The target is the bacterial thiamine biosynthesis protein ThiS.

Target sequence: MIIVVNGKEVETSETGISIMGFINSKGLCPEQVVVEHNGQVVECEQWEQIKLQDNDHLEVLRFVGGG

Starting minibinder sequence: SPLRIAKILMMVFKAVQREAEKLNVSYNDMAQIFHNILKAALNGDEARVEELAGDDPDLRRFVEKLEAENLSKAELEIIVSIVSPGIFGPPDLQ

Predicted structure:
């Protein structure tokens, strides 16, 4: 499966990986990341239910905050 | 609201990425420019905002989108504090 993350193609080895699964696989802290899926900002409470599909577009932004 | 702040941060992030790529400069150097624009907007310094945007239609469109959001001063303070080099940007994706 190939998705576009921050404008670059990324090959995933796992079919049906969720947004949460993807974020965790990259070692990112969900509390410090903003995700936009196909033009929609999605809150972390939604990430486990959203399964990535071929040619999906993610914008992933990390910020270092307090907390 | 946290969702409103997240949407604004994403808008800024995408604008910084696109502009940095267009001008062939580092993300962090471009993030500094956007920080300066946002800070000028927070201070009500419209002349400075126009000076920083210059003749760049993409920066001018960003400023228009930012104004259309009608952010409170408190919201804009939060955005300015986060949008800075080394604090805000693309993660290291392996």
């Amino acid at each position: 499966m190939i998705i576009v993350v921050n404008g670059k193609e990324v090959e995933t080895s796992e079919t049906g990986i969720s947004i949460m699964g993807f974020i965790n696989s990259k070692g990112l802290c969900p509390e410090q990341v903003v995700v936009e899926h196909n033009g929609q900002v999605v809150e972390c409470e939604q990430w486990e239910q959203i399964k990535l599909q071929d040619n999906d577009h993610l914008e992933v932004l990390r910020f270092v905050g307090g907390g | 609201s946290p969702l409103r702040i997240a949407k604004i941060l994403m808008m800024v992030f995408k604008a910084v990425q696109r502009e940095a790529e267009k001008l062939n400069v580092s993300y962090n150097d471009m993030a500094q420019i956007f920080h300066n624009i946002l800070k000028a907007a927070l201070n009500g310094d419209e002349a400075r905002v126009e000076e920083l945007a210059g003749d760049d239609p993409d920066l001018r469109r960003f400023v228009e989108k930012l104004e259309a959001e009608n952010l409170s001063k408190a919201e804009l303070e939060i955005i300015v504090s986060i949008v800075s080099p080394g604090i805000f940007g693309p993660p290291d994706l392996q």

Every structure here is a prediction, and every verdict on binding is computed from those structures rather than measured.

The first candidate, S1P+Q17R, outperforms the starting design in silico. At the binder's N-terminus, Ser1 has no stable contact, whereas proline rests against the target's Phe63. In the first helix, Gln17 hydrogen-bonds to the target's Glu59. The longer, positively charged arginine makes a salt bridge there and also reaches the target's Asn6, lying against it and hydrogen-bonding to its backbone. Binder Leu3 gains contact with target Val41 as well. Either mutation could account for the gain, and both are carried forward.

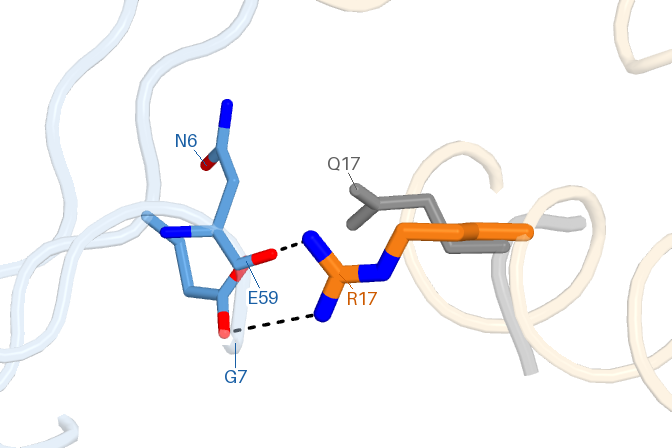
Q17R near the target's Asn6, Gly7 and Glu59, with the old side chain in gray, the new one in orange and target residues in blue. Dashes in these pictures mark polar contacts in a single prediction; the text goes by what most predictions agree on, which may be fewer bonds.

P1L ranks about level with the best design so far. Leucine meets the target's Phe63 just as proline does, which suggests that either nonpolar side chain can cover this aromatic ring. Pro1 stays.

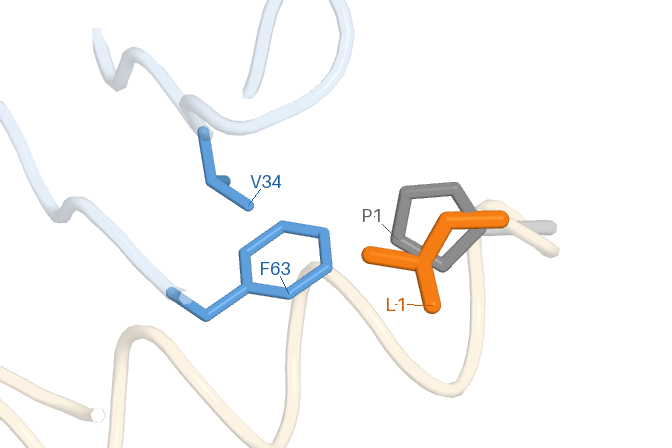
P1L with the target's Val34 and Phe63.

G89Q is expected to reduce affinity. Gly89, in the binder's C-terminal loop, forms a main-chain hydrogen bond with the backbone of target Arg62. Glutamine preserves that bond but adds no contact of its own, while binder Leu93 picks up target Val60. The contacts do not explain the loss, although the loop may favor a backbone shape that comes more easily to glycine.

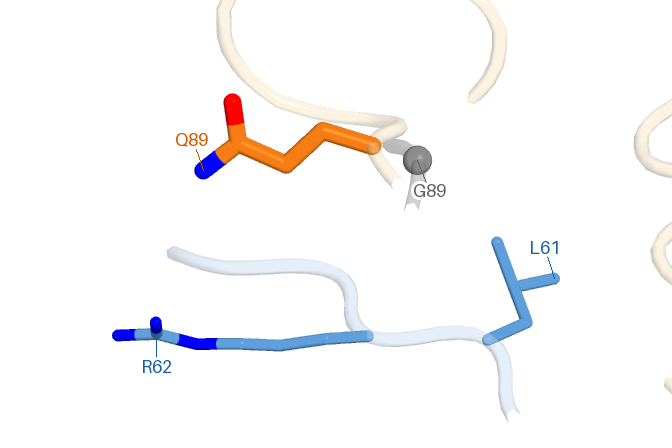
G89Q beside the target's Leu61 and Arg62.

The candidate L3F+P91F is a poorer predicted binder. In the first helix, phenylalanine at position 3 touches the same target residues as leucine, Val41 and Glu43. More changes in the loop, where Pro91 nestles against the target's Leu28, Val60 and Arg62. Phe91 gives up Arg62 and extends to Val5 and Lys26, and binder Leu93 loses its hold on those same residues. The large ring seems to displace a neighbor, though this pairing cannot show which mutation is responsible.

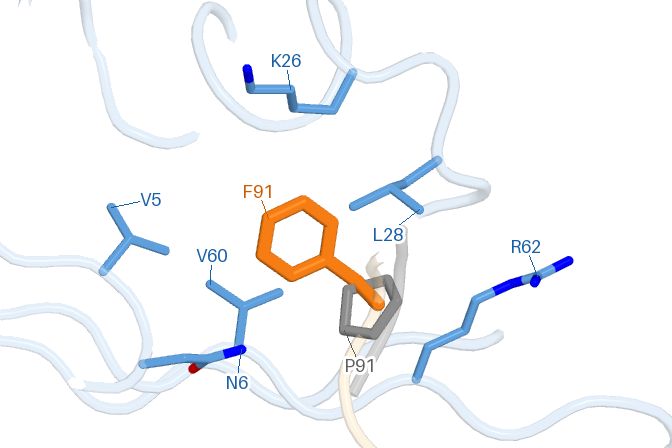
P91F among the target's Val5, Asn6, Lys26, Leu28, Val60 and Arg62.

I33T+E67R leaves predicted binding essentially unchanged. These positions lie in the binder's second and fourth helices, and neither engages the target consistently before or after. That probably explains why even a charge reversal makes so little difference. Neither mutation is kept.

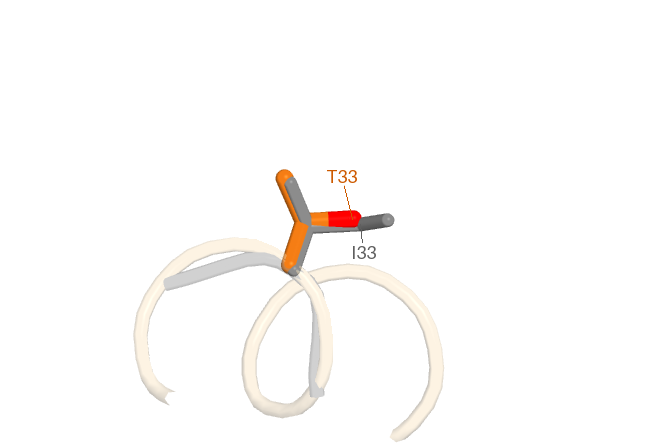
I33T, with no target residue near enough to be drawn.

With L3D+R17T, the design ranks far lower. Binder Leu3 lies against the target's Val41 and Glu43, and aspartate replaces that packing with a negative charge close to the negative Glu43. The short Thr17 loses both the salt bridge to target Glu59 and the contacts with Asn6. Binder Lys14 gains some packing against target Glu36, but this does not compensate. Repulsion at one site and lost attraction at the other plausibly both contribute.

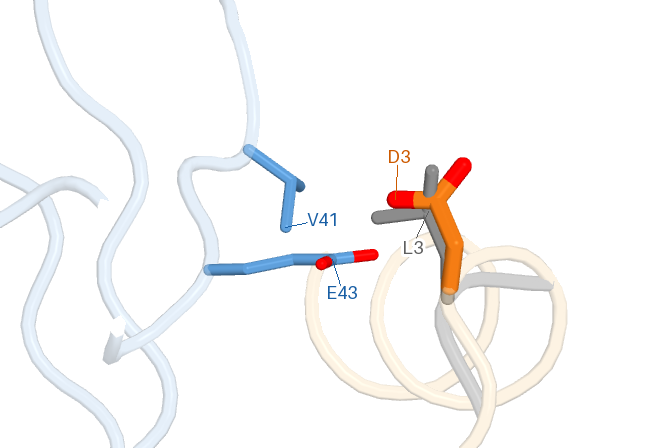
L3D next to the target's Val41 and Glu43.

L3I+K14N is predicted to weaken binding. Isoleucine preserves the contacts of binder position 3 with the target's Val41 and Glu43. Farther along the helix, Lys14 forms a salt bridge with target Glu36 and leans on Glu59, while the shorter, neutral asparagine offers only a hydrogen bond to Glu36. The lost charge pair is the likelier cause, but a cost from isoleucine's branched shape cannot be excluded.

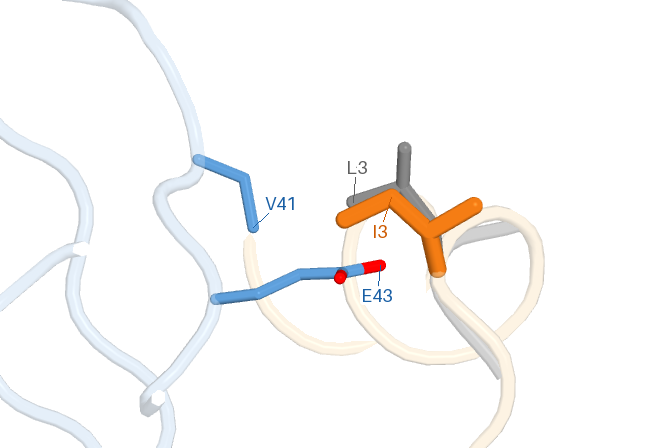
L3I alongside the target's Val41 and Glu43.

I87G is expected to enhance affinity. Ile87, in the binder's C-terminal loop, both touches the side of target Val64 and hydrogen-bonds with it backbone to backbone. Glycine retains only the hydrogen bond. Elsewhere, binder Phe13 loses target Val60, and Arg17 loses its contacts with target Asn6. These losses do not explain an improvement; one possibility is that glycine lets the loop lie along the target with less strain. The mutation joins S1P and Q17R in the best design so far.

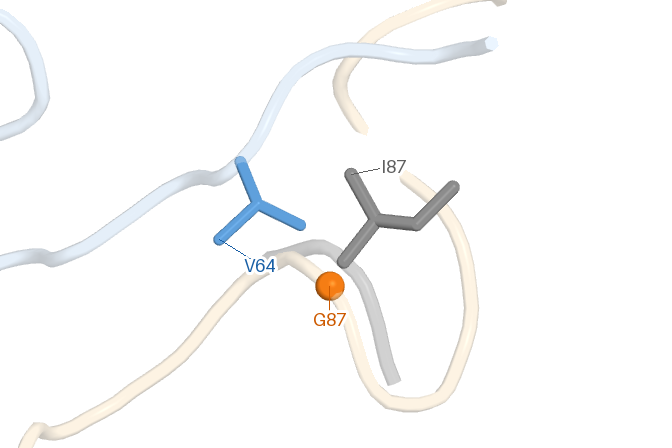
I87G beside the target's Val64.

P91Y underperforms this updated design in silico. Tyrosine keeps the target's Leu28 and Val60, adds a main-chain hydrogen bond to Val60 and reaches Val5 and Lys26. However, it leaves Arg62, and binder Leu93 again loses Val5 and Lys26. The pattern resembles that of Phe91, now with no accompanying mutation. An aromatic ring here appears to take over its neighbor's contacts while sacrificing the fit of proline.

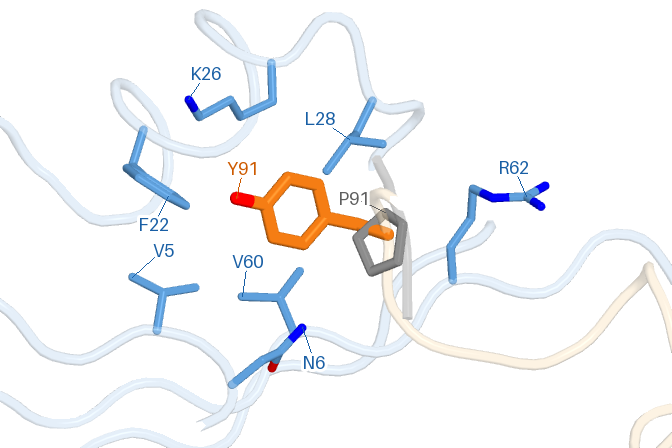
P91Y surrounded by the target's Val5, Asn6, Phe22, Lys26, Leu28, Val60 and Arg62.

The candidate R17I ranks lower. Arginine in the binder's first helix pairs with the target's Glu59, whereas the short, nonpolar isoleucine finds no lasting partner. Binder Phe13 gains packing with target Val60, and Lys14 with target Glu36, without making up the difference. Because this mutation stands alone, it supports the inference that a long, positive side chain is valuable at position 17.

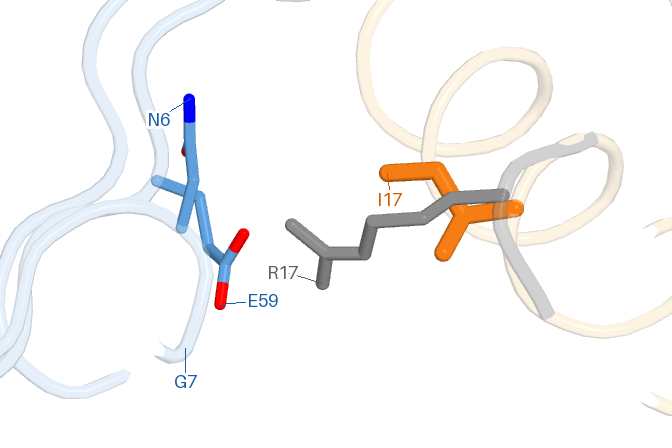
R17I near the target's Asn6, Gly7 and Glu59.

F88W+G89I is a much poorer predicted binder. In the binder's loop, Phe88 sits against target Leu61, and the larger tryptophan touches Phe63 as well. Ile89 maintains glycine's backbone hydrogen bond with target Arg62. Binder Pro1 gains target Val34 and Leu93 gains Val60, while Phe13 loses Asn6. Little in these contacts accounts for so large a drop. Added bulk may distort the loop, consistent with G89Q, but the tryptophan's share is unknown.

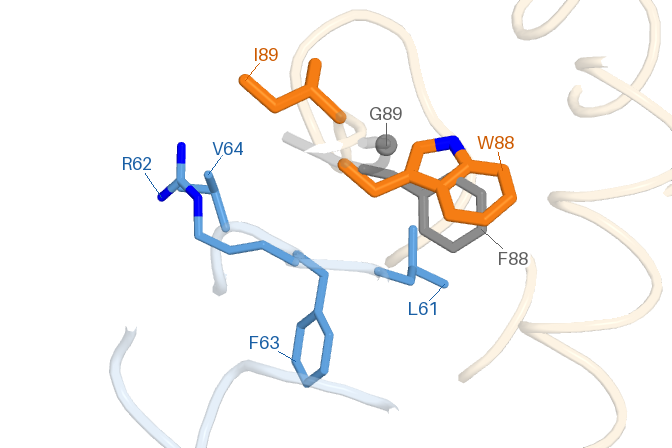
F88W+G89I along the target's Leu61, Arg62, Phe63 and Val64.

L93P is predicted to weaken binding. Near the binder's C-terminus, Leu93 lies against the target's Val5 and Lys26, whose long aliphatic stem can serve as a packing surface. Proline makes no persistent contact, presumably because it is too short or turns the chain away. Binder Arg17 recovers its hydrogen bond to the backbone of target Asn6, but this is not enough.

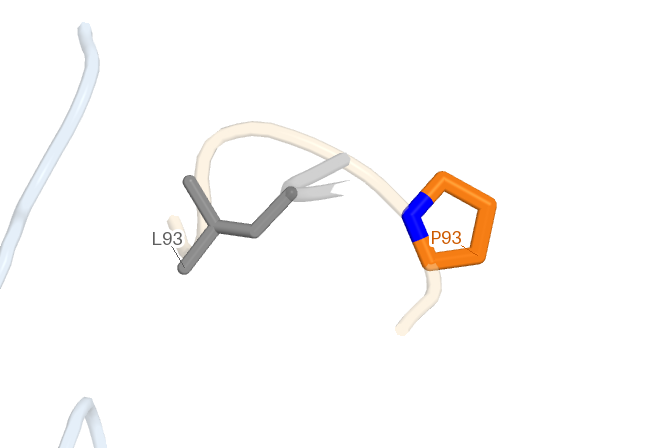
L93P, with the old binder laid onto the new pose and no target residue close enough to be drawn.

F88Y ranks below the best design so far. Tyrosine in the binder's loop meets target Leu61 as phenylalanine does, and binder Arg17 even regains its packing and hydrogen bond with target Asn6. The contacts leave the result unexplained. Perhaps the added hydroxyl is costly to place in nonpolar surroundings without a hydrogen-bonding partner.

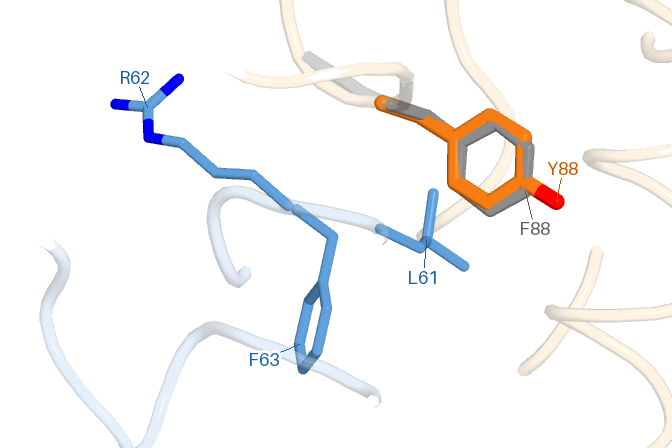
F88Y with the target's Leu61, Arg62 and Phe63.

F13Y+L93D is expected to reduce affinity sharply. Phe13, in the binder's first helix, contacts the target's Asn6 and Leu61, and tyrosine retains only Leu61. In the loop, aspartate loses leucine's packing against target Val5 and Lys26. Although lysine could in principle pair with its negative charge, no stable contact forms. Each mutation removes packing, and this candidate alone cannot divide the cost between them.

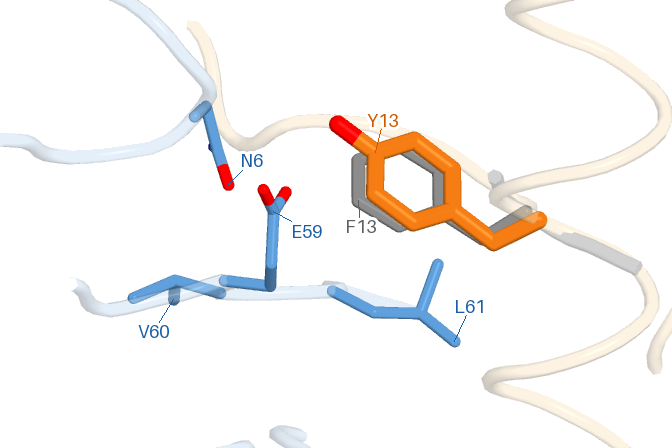
F13Y near the target's Asn6, Glu59, Val60 and Leu61.

P91L underperforms by a wide margin in silico. Leucine in the binder's loop still touches the target's Leu28 and Val60, and it adds backbone hydrogen bonds involving target Asn6 and Val60. Yet it loses Arg62, as the aromatic replacements do, and binder Phe13 loses Asn6. The new hydrogen bonds fail to compensate, which suggests that proline's compact ring and constrained backbone matter more here than nonpolar character alone.

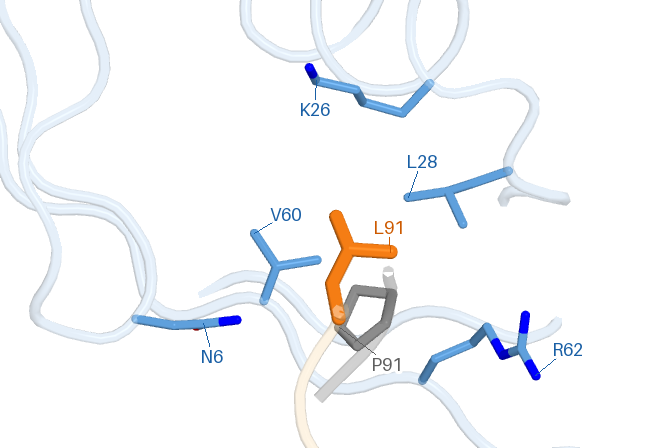
P91L among the target's Asn6, Lys26, Leu28, Val60 and Arg62.

On its own, F13Y is a poorer predicted binder. Once again the binder's tyrosine holds target Leu61 but loses Asn6, and its hydroxyl finds no partner on the target, so the extra polar group may spoil the ring's fit. The drop is smaller than with F13Y+L93D, implying that Asp93 adds a penalty of its own in that pair.

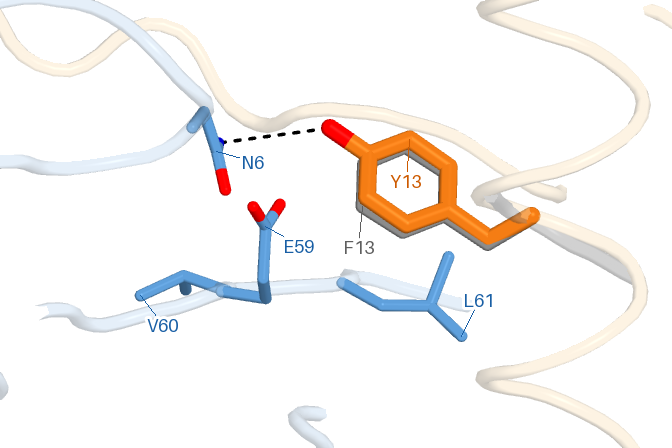
F13Y with the target's Asn6, Glu59, Val60 and Leu61.

F13H+P91T is predicted to weaken binding greatly. His13 keeps target Leu61 and both touches and hydrogen-bonds to Glu59, but like tyrosine it loses Asn6. Thr91 retains the target's Leu28 and Arg62 while giving up Val60, which binder Leu93 now touches. Binder Arg17 regains its hydrogen bond to the backbone of target Asn6. The effects cannot be separated, but the result fits a preference for phenylalanine and proline over more polar residues at these positions.

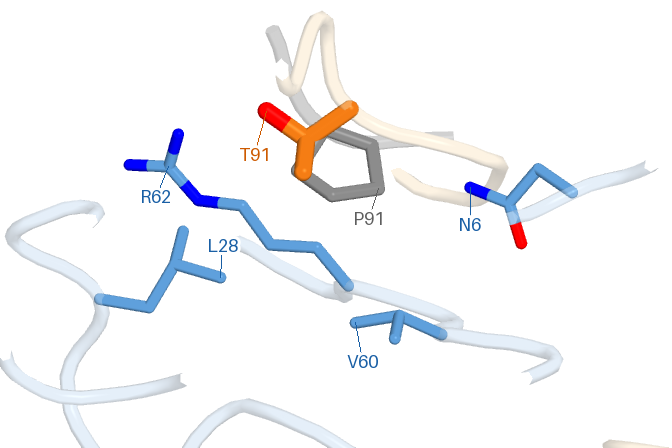
P91T beside the target's Asn6, Leu28, Val60 and Arg62.

The best design overall carries S1P+Q17R+I87G. It ranks far higher than the starting design, and its interface is predicted with confidence.

Final sequence: PPLRIAKILMMVFKAVRREAEKLNVSYNDMAQIFHNILKAALNGDEARVEELAGDDPDLRRFVEKLEAENLSKAELEIIVSIVSPGGFGPPDLQ

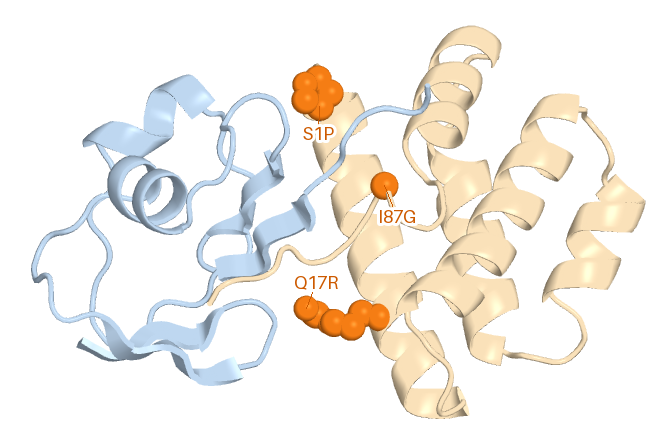
The whole final complex, with the target in pale blue, the binder in pale orange and the side chains that differ from the start as orange spheres.

The predictions favor a binder that engages ThiS with its first helix and its C-terminal loop. On the helix, Leu3, Ala6, Lys7 and Met10 cover the target surface around Val34 and Val41, with Met10 also reaching Val35, Glu36 and Glu59. Positions 6, 7 and 10 are never varied, so their preferences remain open. Binder Phe13 supplies a nonpolar ring against target Asn6 and Leu61. Long, positive side chains appear to suit the acidic patch, with binder Lys14 facing target Glu36 and Arg17 facing Glu59, and the evidence is more direct for Arg17. Target Phe63 is covered by binder Ile82 and by either proline or leucine at position 1.

In the binder's loop, the predictions favor glycine at 87 and 89, whose backbones bond to target Val64 and Arg62, and phenylalanine at 88 against target Leu61. They also favor proline at 91 against the target's Leu28, Val60 and Arg62, and leucine at 93 against its Val5 and Lys26.

The computed results argue against adding a hydroxyl to either binder phenylalanine, enlarging the loop glycines, replacing Pro91, shortening the side chain at 93 or removing the helix's positive charges at 14 and 17. A negative charge facing target Glu43 also looks unfavorable, though it is tested only alongside another mutation. Extra contacts alone are a poor guide on this target, since several candidates gain them and still rank lower.